# Shaping a minibinder for a bacterial FABP family protein

A binder lying against an exposed β-sheet has to cover scattered nonpolar patches while accommodating the polar and charged side chains between them. That was the problem posed by this target, an FABP family protein from an Acidimicrobiia bacterium, which a 94-residue minibinder approached mainly with its own strands. All structures and binding outcomes here were computed, and none was measured.

Target sequence: MELHPALESVAFLAGKWEGVGHGQYPTIESFSYQEKIGYRAPPGKPFFTYRQHTEAMDGSPLHAEVGYVRMTPAGPELVIAQPTGLAEIHAGTLYGSSLEFHSTQVAATPTAKAVSEVARTITVEGDTLTYTLDMAYRDVPLTLHLEATLTRITSGR

Starting binder sequence: QSNNDPKIKVEFEKKDGKIIVKVKFEGKEYELILKEKKGRQFAETEDKKNGIFIVLLVRKDKGEVAVFVVVKKGKKLYKKILPLEELEKVAKQQ

Modelled complex:
Amino acid sequence: MELHPALESVAFLAGKWEGVGHGQYPTIESFSYQEKIGYRAPPGKPFFTYRQHTEAMDGSPLHAEVGYVRMTPAGPELVIAQPTGLAEIHAGTLYGSSLEFHSTQVAATPTAKAVSEVARTITVEGDTLTYTLDMAYRDVPLTLHLEATLTRITSGR
Amino acid sequence: QSNNDPKIKVEFEKKDGKIIVKVKFEGKEYELILKEKKGRQFAETEDKKNGIFIVLLVRKDKGEVAVFVVVKKGKKLYKKILPLEELEKVAKQQ
């Protein structure tokens, strides 16, 4: 058995995903992006590794992040590190095939933009993954920042 | 999960020095103008009334043209991968 039993309830995350999303926020112009996401479960471990990157439609790099989706006796958790100097720690809940994460801590290096709060929802229906990301920053309260729709990549066949 | 969703029909046309991408999806027709920036070719359009977003990406390193149709209501993505040769044939006309 390669998949740890704790991950069976979130097995729907496993694999590679690609798609497109939109970003918005009160302080920026709206934008579109292309995205790839991967979730992998190391054998016998109760977590997925998480990787993603995004590009603008013209190919300019926008963002990348790495982390873990952990399944614990107290529920799902999400840990994310960003090259922008941010780290996010989330507690979550699982409803069917939807994961709802809310930050318990967002830490920033001295030079990073100090985002104060993040909420992330990930839903999988069949081979479609959707997510939203809400962000609180400076005097803007928790407000929708990113939303995307991705499809599972059929590996090279 | 399909790389060749039958709901997406794609045609290329060269008009006035531009490449026009015609996309048909579930009885609706869309025209996109192929753009190029920093050697990367792409096109996009949004039908806000019907909640449809269409993206075309040229993937020269893979020899492909990828077309994504996102339907916001129902939160679905449809995908079609075409051989790059289909675009290149039209680009070489005239």
């Amino acid at each position: 058995m390669e998949l740890h039993p704790a991950l069976e309830s979130v097995a729907f995350l496993a694999g590679k995903w690609e798609g497109v999303g939109h970003g918005q926020y009160p302080t920026i112009e709206s934008f579109s992006y292309q995205e790839k996401i991967g979730y992998r479960a190391p054998p016998g471990k109760p977590f997925f590794t998480y990787r993603q990157h995004t590009e603008a439609m013209d190919g300019s790099p926008l963002h990348a992040e790495v982390g873990y989706v952990r399944m614990t006796p107290a529920g799902p958790e999400l840990v994310i590190a960003q090259p922008t100097g941010l780290a996010e720690i989330h507690a979550g809940t699982l409803y069917g095939s939807s994961l709802e994460f809310h930050s318990t801590q967002v830490a920033a290096t001295p030079t990073a933009k100090a985002v104060s709060e993040v909420a992330r929802t990930i839903t999988v229906e069949g081979d479609t993954l959707t997510y939203t990301l809400d962000m609180a920053y400076r005097d803007v309260p928790l407000t929708l920042h990113l939303e995307a729709t991705l499809t599972r990549i059929t590996s090279g066949r | 999960q399909s790389n060749n969703d039958p709901k997406i029909k794609v045609e290329f046309e060269k008009k006035d020095g531009k490449i026009i991408v015609k996309v048909k999806f579930e009885g609706k027709e869309y025209e996109l103008i192929l753009k190029e920036k920093k050697g990367r070719q792409f096109a996009e359009t949004e039908d806000k009334k019907n909640g449809i977003f269409i993206v075309l990406l040229v993937r020269k390193d893979k020899g492909e043209v990828a077309v994504f149709v996102v339907v916001k209501k129902g939160k679905k993505l449809y995908k079609k991968i075409l051989p790059l040769e289909e675009l290149e044939k039209v680009a070489k006309q005239q």

Residues belong to the binder unless marked as the target's. Each variant was made from the running best, initially the starting design, and compared with it.

## Variant 1

Glu44→Ser and Val70→Phe altered neighboring regions of the binding sheet. Glu44 had grazed target Ser32 and Met57, while Val70 rested on target Thr149. The variant ranked far worse and had no reliable docked structure. A phenyl ring may have been too bulky for valine's place, although the serine could also have contributed.

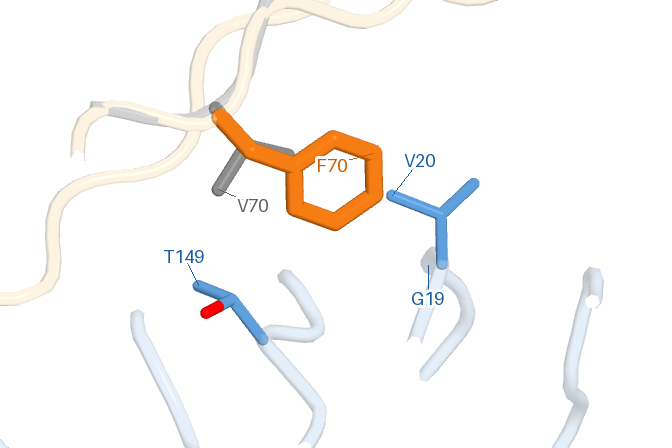
Val70→Phe overlaid on the earlier pose near target Gly19, Val20 and Thr149, with the old side chain gray, the new one orange and target residues blue. Each close-up shows one of several predicted models, with close polar atoms joined by dashes; only those that persist from model to model count as bonds in the text.

## Variant 2

Phe53→Trp enlarged a ring lying on target Val20, His22 and Ser32, and Phe68→His made a ring beside target Glu18 more polar. The calculation strongly disfavored the pair. The binder shifted: Trp53 met target Gly21 and His22 and hydrogen-bonded to target Ser32, but left target Val20, while His68 found no lasting partner. New polar contacts elsewhere apparently could not replace the original fit.

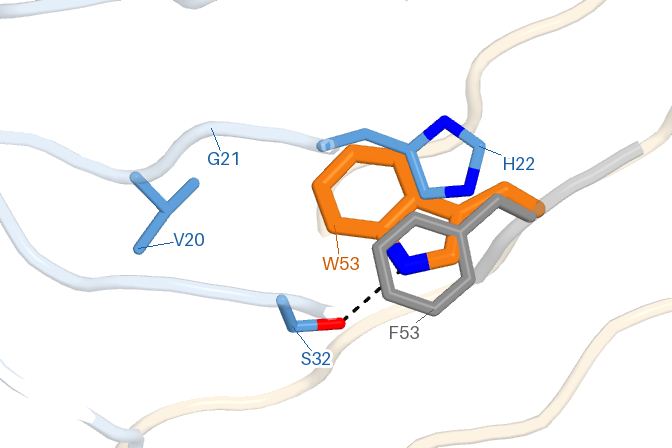
Phe53→Trp, with the old binder overlaid on the new pose, near target Val20, Gly21, His22 and Ser32.

## Variant 3

Phe42→Ile removed a ring from target Met57 and Asp58, and Leu77→Tyr introduced one against target Thr149, Leu150 and Thr151. Together they were predicted to be very harmful, and the binder's placement became uncertain. Both sites may have required a particular shape as well as nonpolar surface.

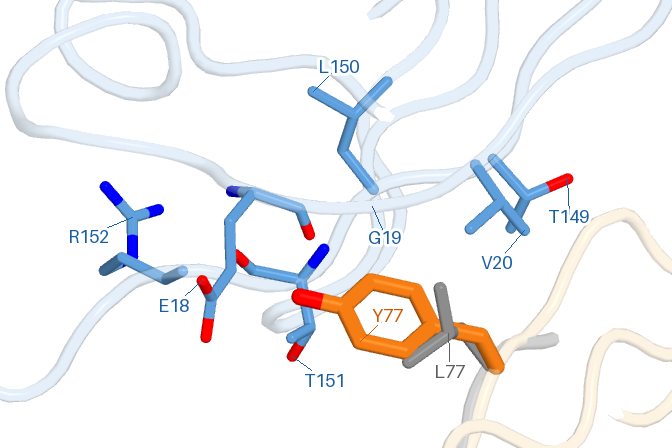
Leu77→Tyr overlaid on the earlier pose near target Glu18 to Val20 and Thr149 to Arg152.

## Variant 4

Arg40→Lys came with Leu57→Asn. Arg40 had formed a salt bridge with target Glu55, lain against target Asp58 and Gly59, and hydrogen-bonded to that glycine's backbone; Leu57 had touched target Gln34. The changes were expected to hurt considerably. Lys40 kept only the Asp58 contact, and Asn57 hydrogen-bonded to target Gln34. Lysine preserved the charge but perhaps lacked the reach of arginine's broad guanidinium group.

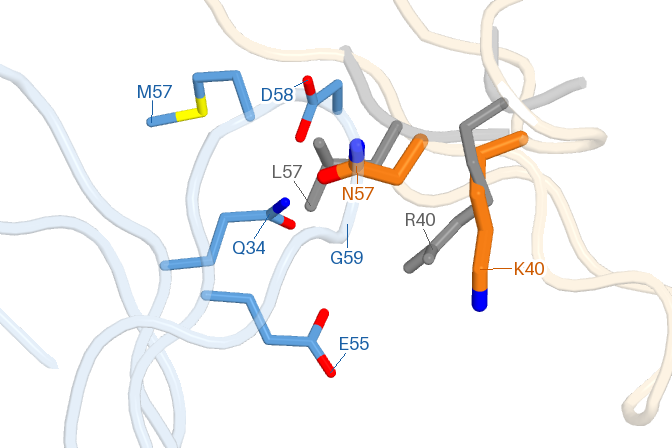
Arg40→Lys and Leu57→Asn with target Gln34, Glu55, Met57, Asp58 and Gly59.

## Variant 5

Gln1→Gly removed a terminal side chain that leaned on target Asp127, while Ala66→Val enlarged a strand residue with no persistent target contact. This variant ranked better and became the running best, so both substitutions were carried forward. Gly1 made a backbone hydrogen bond to target Asp127, and Phe68 gained contact with target Val20. Glycine's flexibility may have let the terminus settle, or Val66, still without a target partner, may have stabilized its strand.

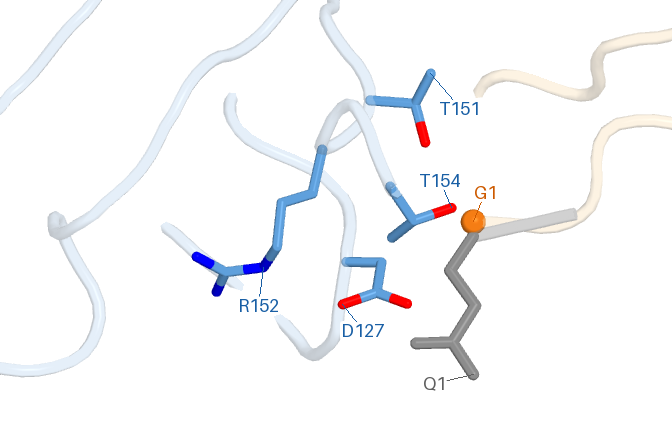
Gln1→Gly near target Asp127, Thr151, Arg152 and Thr154.

## Variant 6

Arg59→Asn replaced a residue paired with target Glu18 but also near the like-charged target Lys36. Leu77→Pro replaced the leucine covering target Thr149 to Thr151. Both together were heavily disfavored by the calculation, which gave no dependable pose. Asparagine cannot form a salt bridge, and proline lacks the backbone NH used in strand pairing, so either could have been responsible.

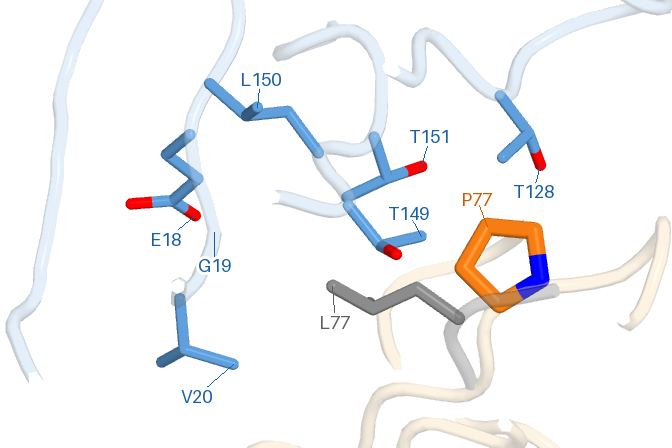
Leu77→Pro overlaid on the earlier pose near target Glu18 to Val20, Thr128 and Thr149 to Thr151.

## Variant 7

Asn3→Ala trimmed a loop residue that only brushed target Thr154, and Leu57→Lys put a charge where leucine had met target Gln34. The predicted harm was large, with no convincing complex. Burying lysine between the sheets seemed the likelier cause, though it was not tested alone.

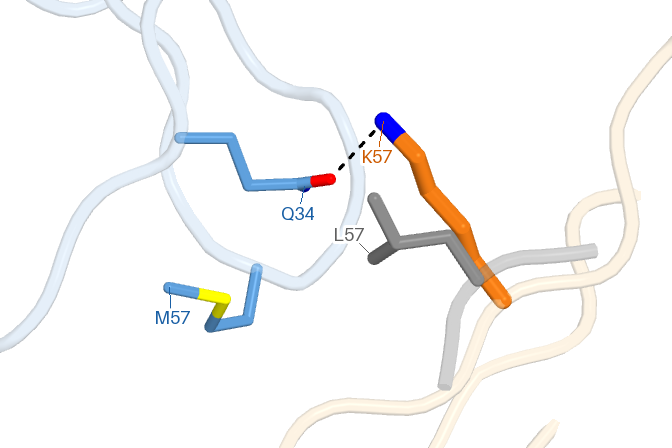
Leu57→Lys with target Gln34 and Met57.

## Variant 8

Ile33→Thr changed a strand position that did not engage the target. Lys79→Glu reversed the charge of a residue that bridged to target Glu18 and lay on target Thr151. The result ranked much worse. Glu79 now faced the negative target Glu18, and both Phe53 and Val55 lost target Val20. Exchanging attraction for repulsion probably loosened the wider interface.

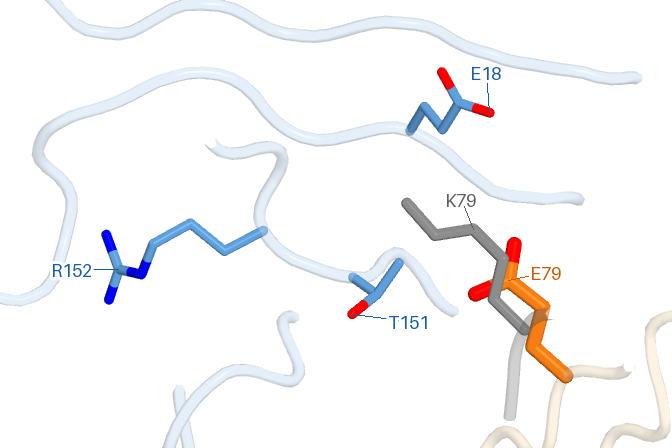
Lys79→Glu near target Glu18, Thr151 and Arg152.

## Variant 9

Lys38→Phe replaced a hydrogen-bond donor to target Ser60, and Phe42→Lys replaced the ring on target Met57 and Asp58. These were expected to hurt badly, and no trustworthy pose emerged. Although lysine might seem suited to a nearby aspartate, the methionine may have needed a nonpolar cover, and Phe38 could not supply the lost side-chain bond.

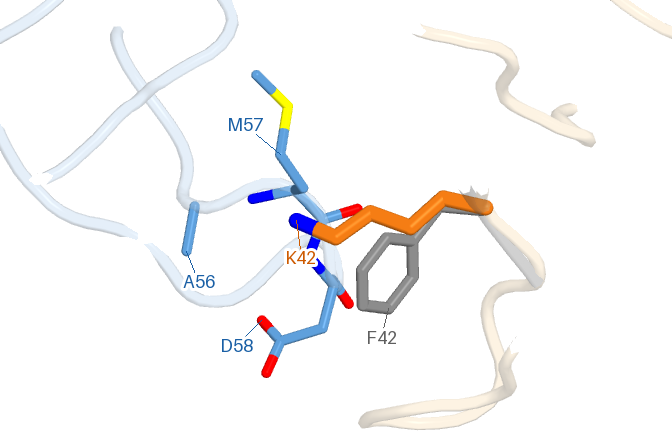
Phe42→Lys overlaid on the earlier pose near target Ala56, Met57 and Asp58.

## Variant 10

Gly1→Ala added a methyl group to the residue whose backbone bonded to target Asp127. Lys79→Asn shortened and neutralized the partner of target Glu18 and Thr151. The calculation disfavored them by a wide margin. Ala1 had no consistent contact, and Asn79 scarcely reached either partner. Read with variant 8, this suggested that position 79 needed a positive charge, beyond simply avoiding a negative one.

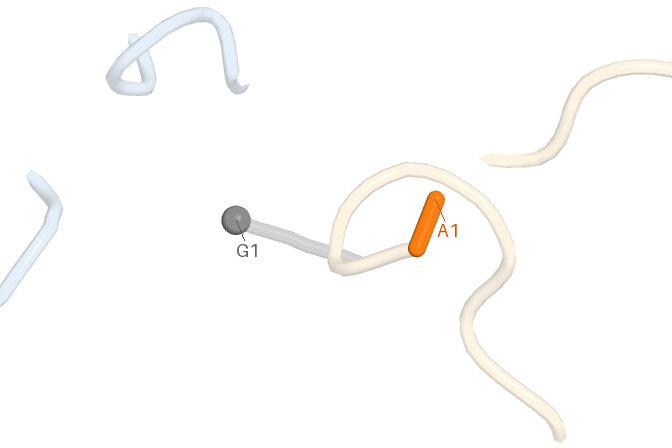
Gly1→Ala, with the old binder overlaid on the new pose and no target residue near enough to draw.

## Variant 11

Arg59→Lys kept the positive charge near target Glu18 and Lys36, while Lys76→Ser shortened a residue skimming target Thr128 and Thr149. The pair was predicted to be highly harmful. Lys59 hydrogen-bonded to target Gln34 instead of bridging to target Glu18, and Ser76 still skimmed target Thr149. Glu44 also lost a hydrogen bond to target Ser32. Arginine's geometry probably mattered as well as its charge.

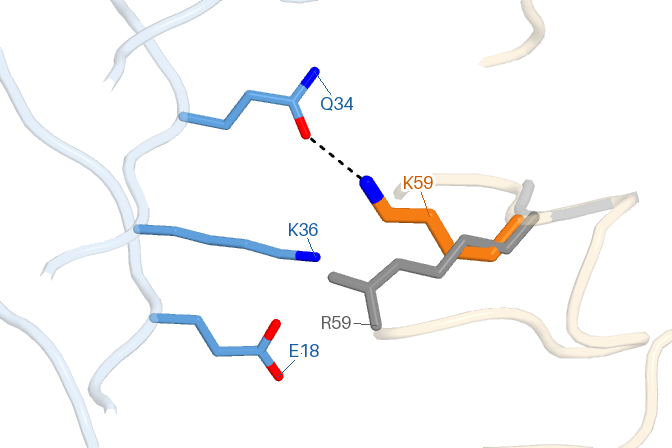
Arg59→Lys with target Glu18, Gln34 and Lys36.

## Variant 12

Phe53→Thr shrank the ring then spanning target Val20, His22, Ser32 and Met57, and Arg59→Lys again altered the partner of target Glu18. The variant fell far below the running best, with its docking unresolved. Threonine probably left much of the patch uncovered, compounding any cost of the lysine.

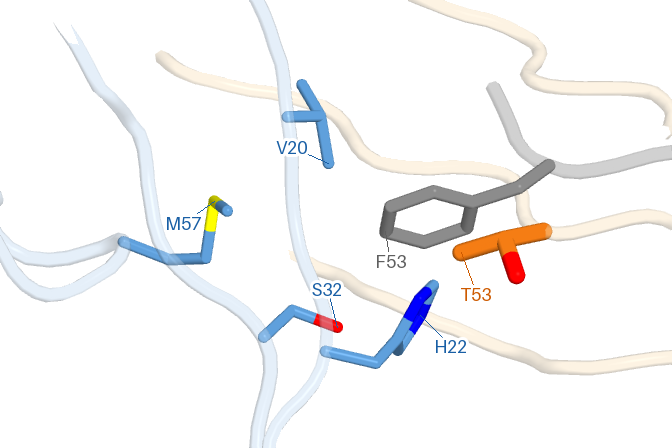
Phe53→Thr with target Val20, His22, Ser32 and Met57.

## Variant 13

Glu46→Ile changed a residue at the fringe of target His22, and Phe53→Trp again enlarged the ring on the Val20 patch of the target. The calculation weighed heavily against this combination and settled on no credible pose. With both tryptophan and threonine variants ranking worse, phenylalanine appeared to fit best, although each had carried a second substitution.

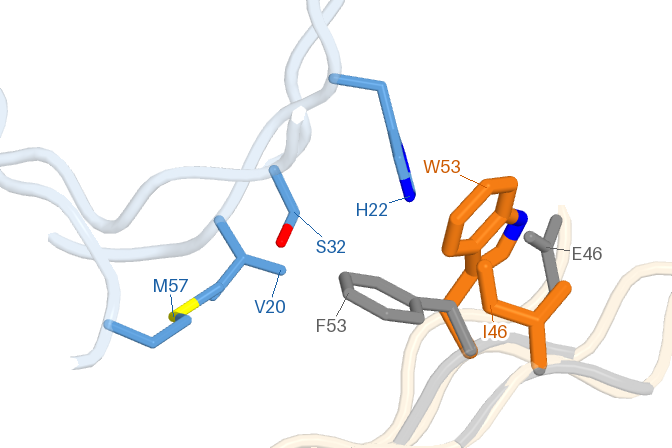
Phe53→Trp and Glu46→Ile overlaid on the earlier pose near target Val20, His22, Ser32 and Met57.

## Variant 14

Ile33→Glu and Val71→Ala changed two strand residues, neither in regular contact with the target. They were predicted to be helpful, and both passed into the new running best. Neither new side chain engaged the target, but Gly74 gained a backbone hydrogen bond to target Thr149, while Lys75 left target Thr130. A small adjustment of that turn was possible, but the contacts did not clearly explain the gain.

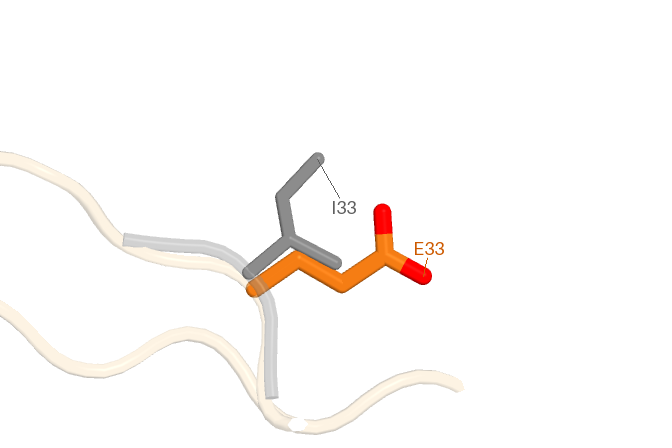
Ile33→Glu, with no target residue near enough to draw.

## Variant 15

Leu57→Met lengthened the side chain on target Gln34, and Phe68→Asn removed a ring by then covering target Glu18, Gly19 and Val20. The pair was expected to hurt substantially. The new methionine kept target Gln34 and reached target Met57, but Asn68 held only target Val20, and Phe53 lost target Val20 and His22. As in variant 2, a smaller, more polar residue at position 68 may have undermined the central packing.

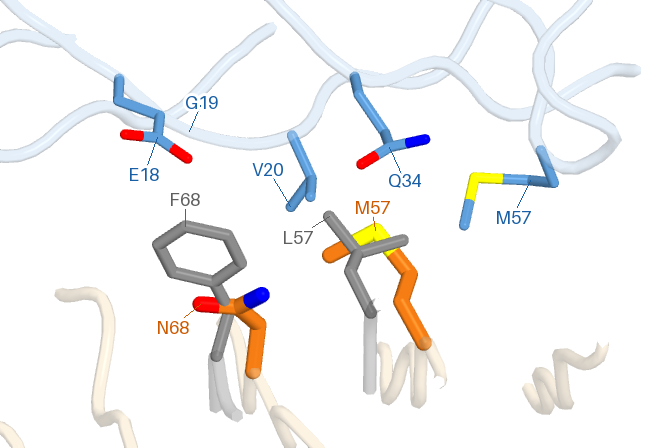
Leu57→Met and Phe68→Asn with target Glu18, Gly19, Val20, Gln34 and Met57.

## Variant 16

Lys37→Arg changed a residue resting on target Asp58, and Phe42→Pro changed the ring on target Met57 and Asp58. This design ranked far worse and could not be docked with confidence. Proline may have distorted the strand, but the isoleucine and lysine variants had also fared poorly, pointing to loss of the ring as a shared cause.

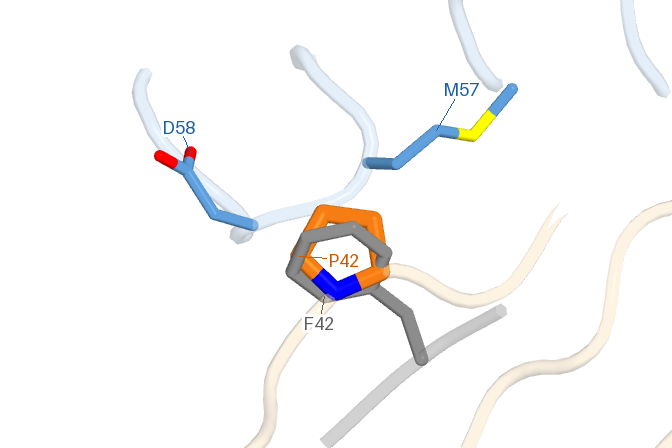
Phe42→Pro overlaid on the earlier pose near target Met57 and Asp58.

## What the target wants from a binder

Variant 14 was the best overall, carrying Gln1→Gly, Ile33→Glu, Ala66→Val and Val71→Ala. It ranked far better than the start, and its interface was predicted with confidence.

Final binder sequence: GSNNDPKIKVEFEKKDGKIIVKVKFEGKEYELELKEKKGRQFAETEDKKNGIFIVLLVRKDKGEVVVFVVAKKGKKLYKKILPLEELEKVAKQQ

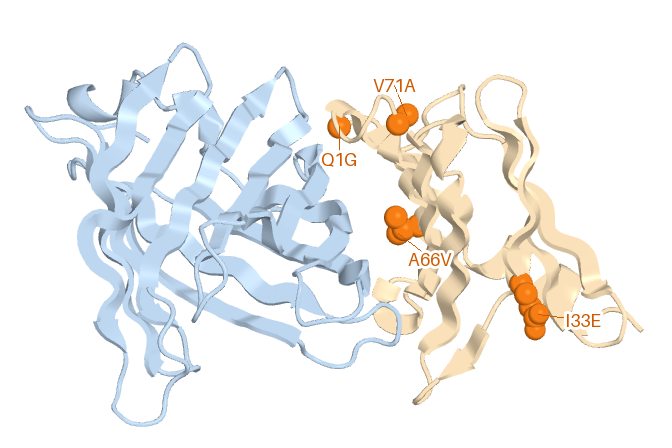
The final complex, with the target pale blue, the binder pale orange and side chains differing from the start as orange spheres.

The predictions favored a nonpolar center of matched shapes: Phe53, Val55 and Phe68 around target Val20, Phe42 on target Met57 and Asp58, Leu57 on target Gln34, and Val70 and Leu77 along the target strand bearing Thr149. They also favored two long, positive side chains, Arg59 and Lys79, at target Glu18. At the edges, Arg40 lay on target Asp58 and Gly59, though without its initial salt bridge, while Gly1 and Gly74 supplied backbone hydrogen bonds.

Because substitutions came in pairs, these preferences remain inferences. The calculations argued against resizing the central rings, adding polarity or charge to the nonpolar contacts, placing proline in the binding strands, removing positive charge near target Glu18, and treating lysine as equivalent to arginine. The predicted gains came from changing the terminus and positions outside the interface while leaving its central residues intact.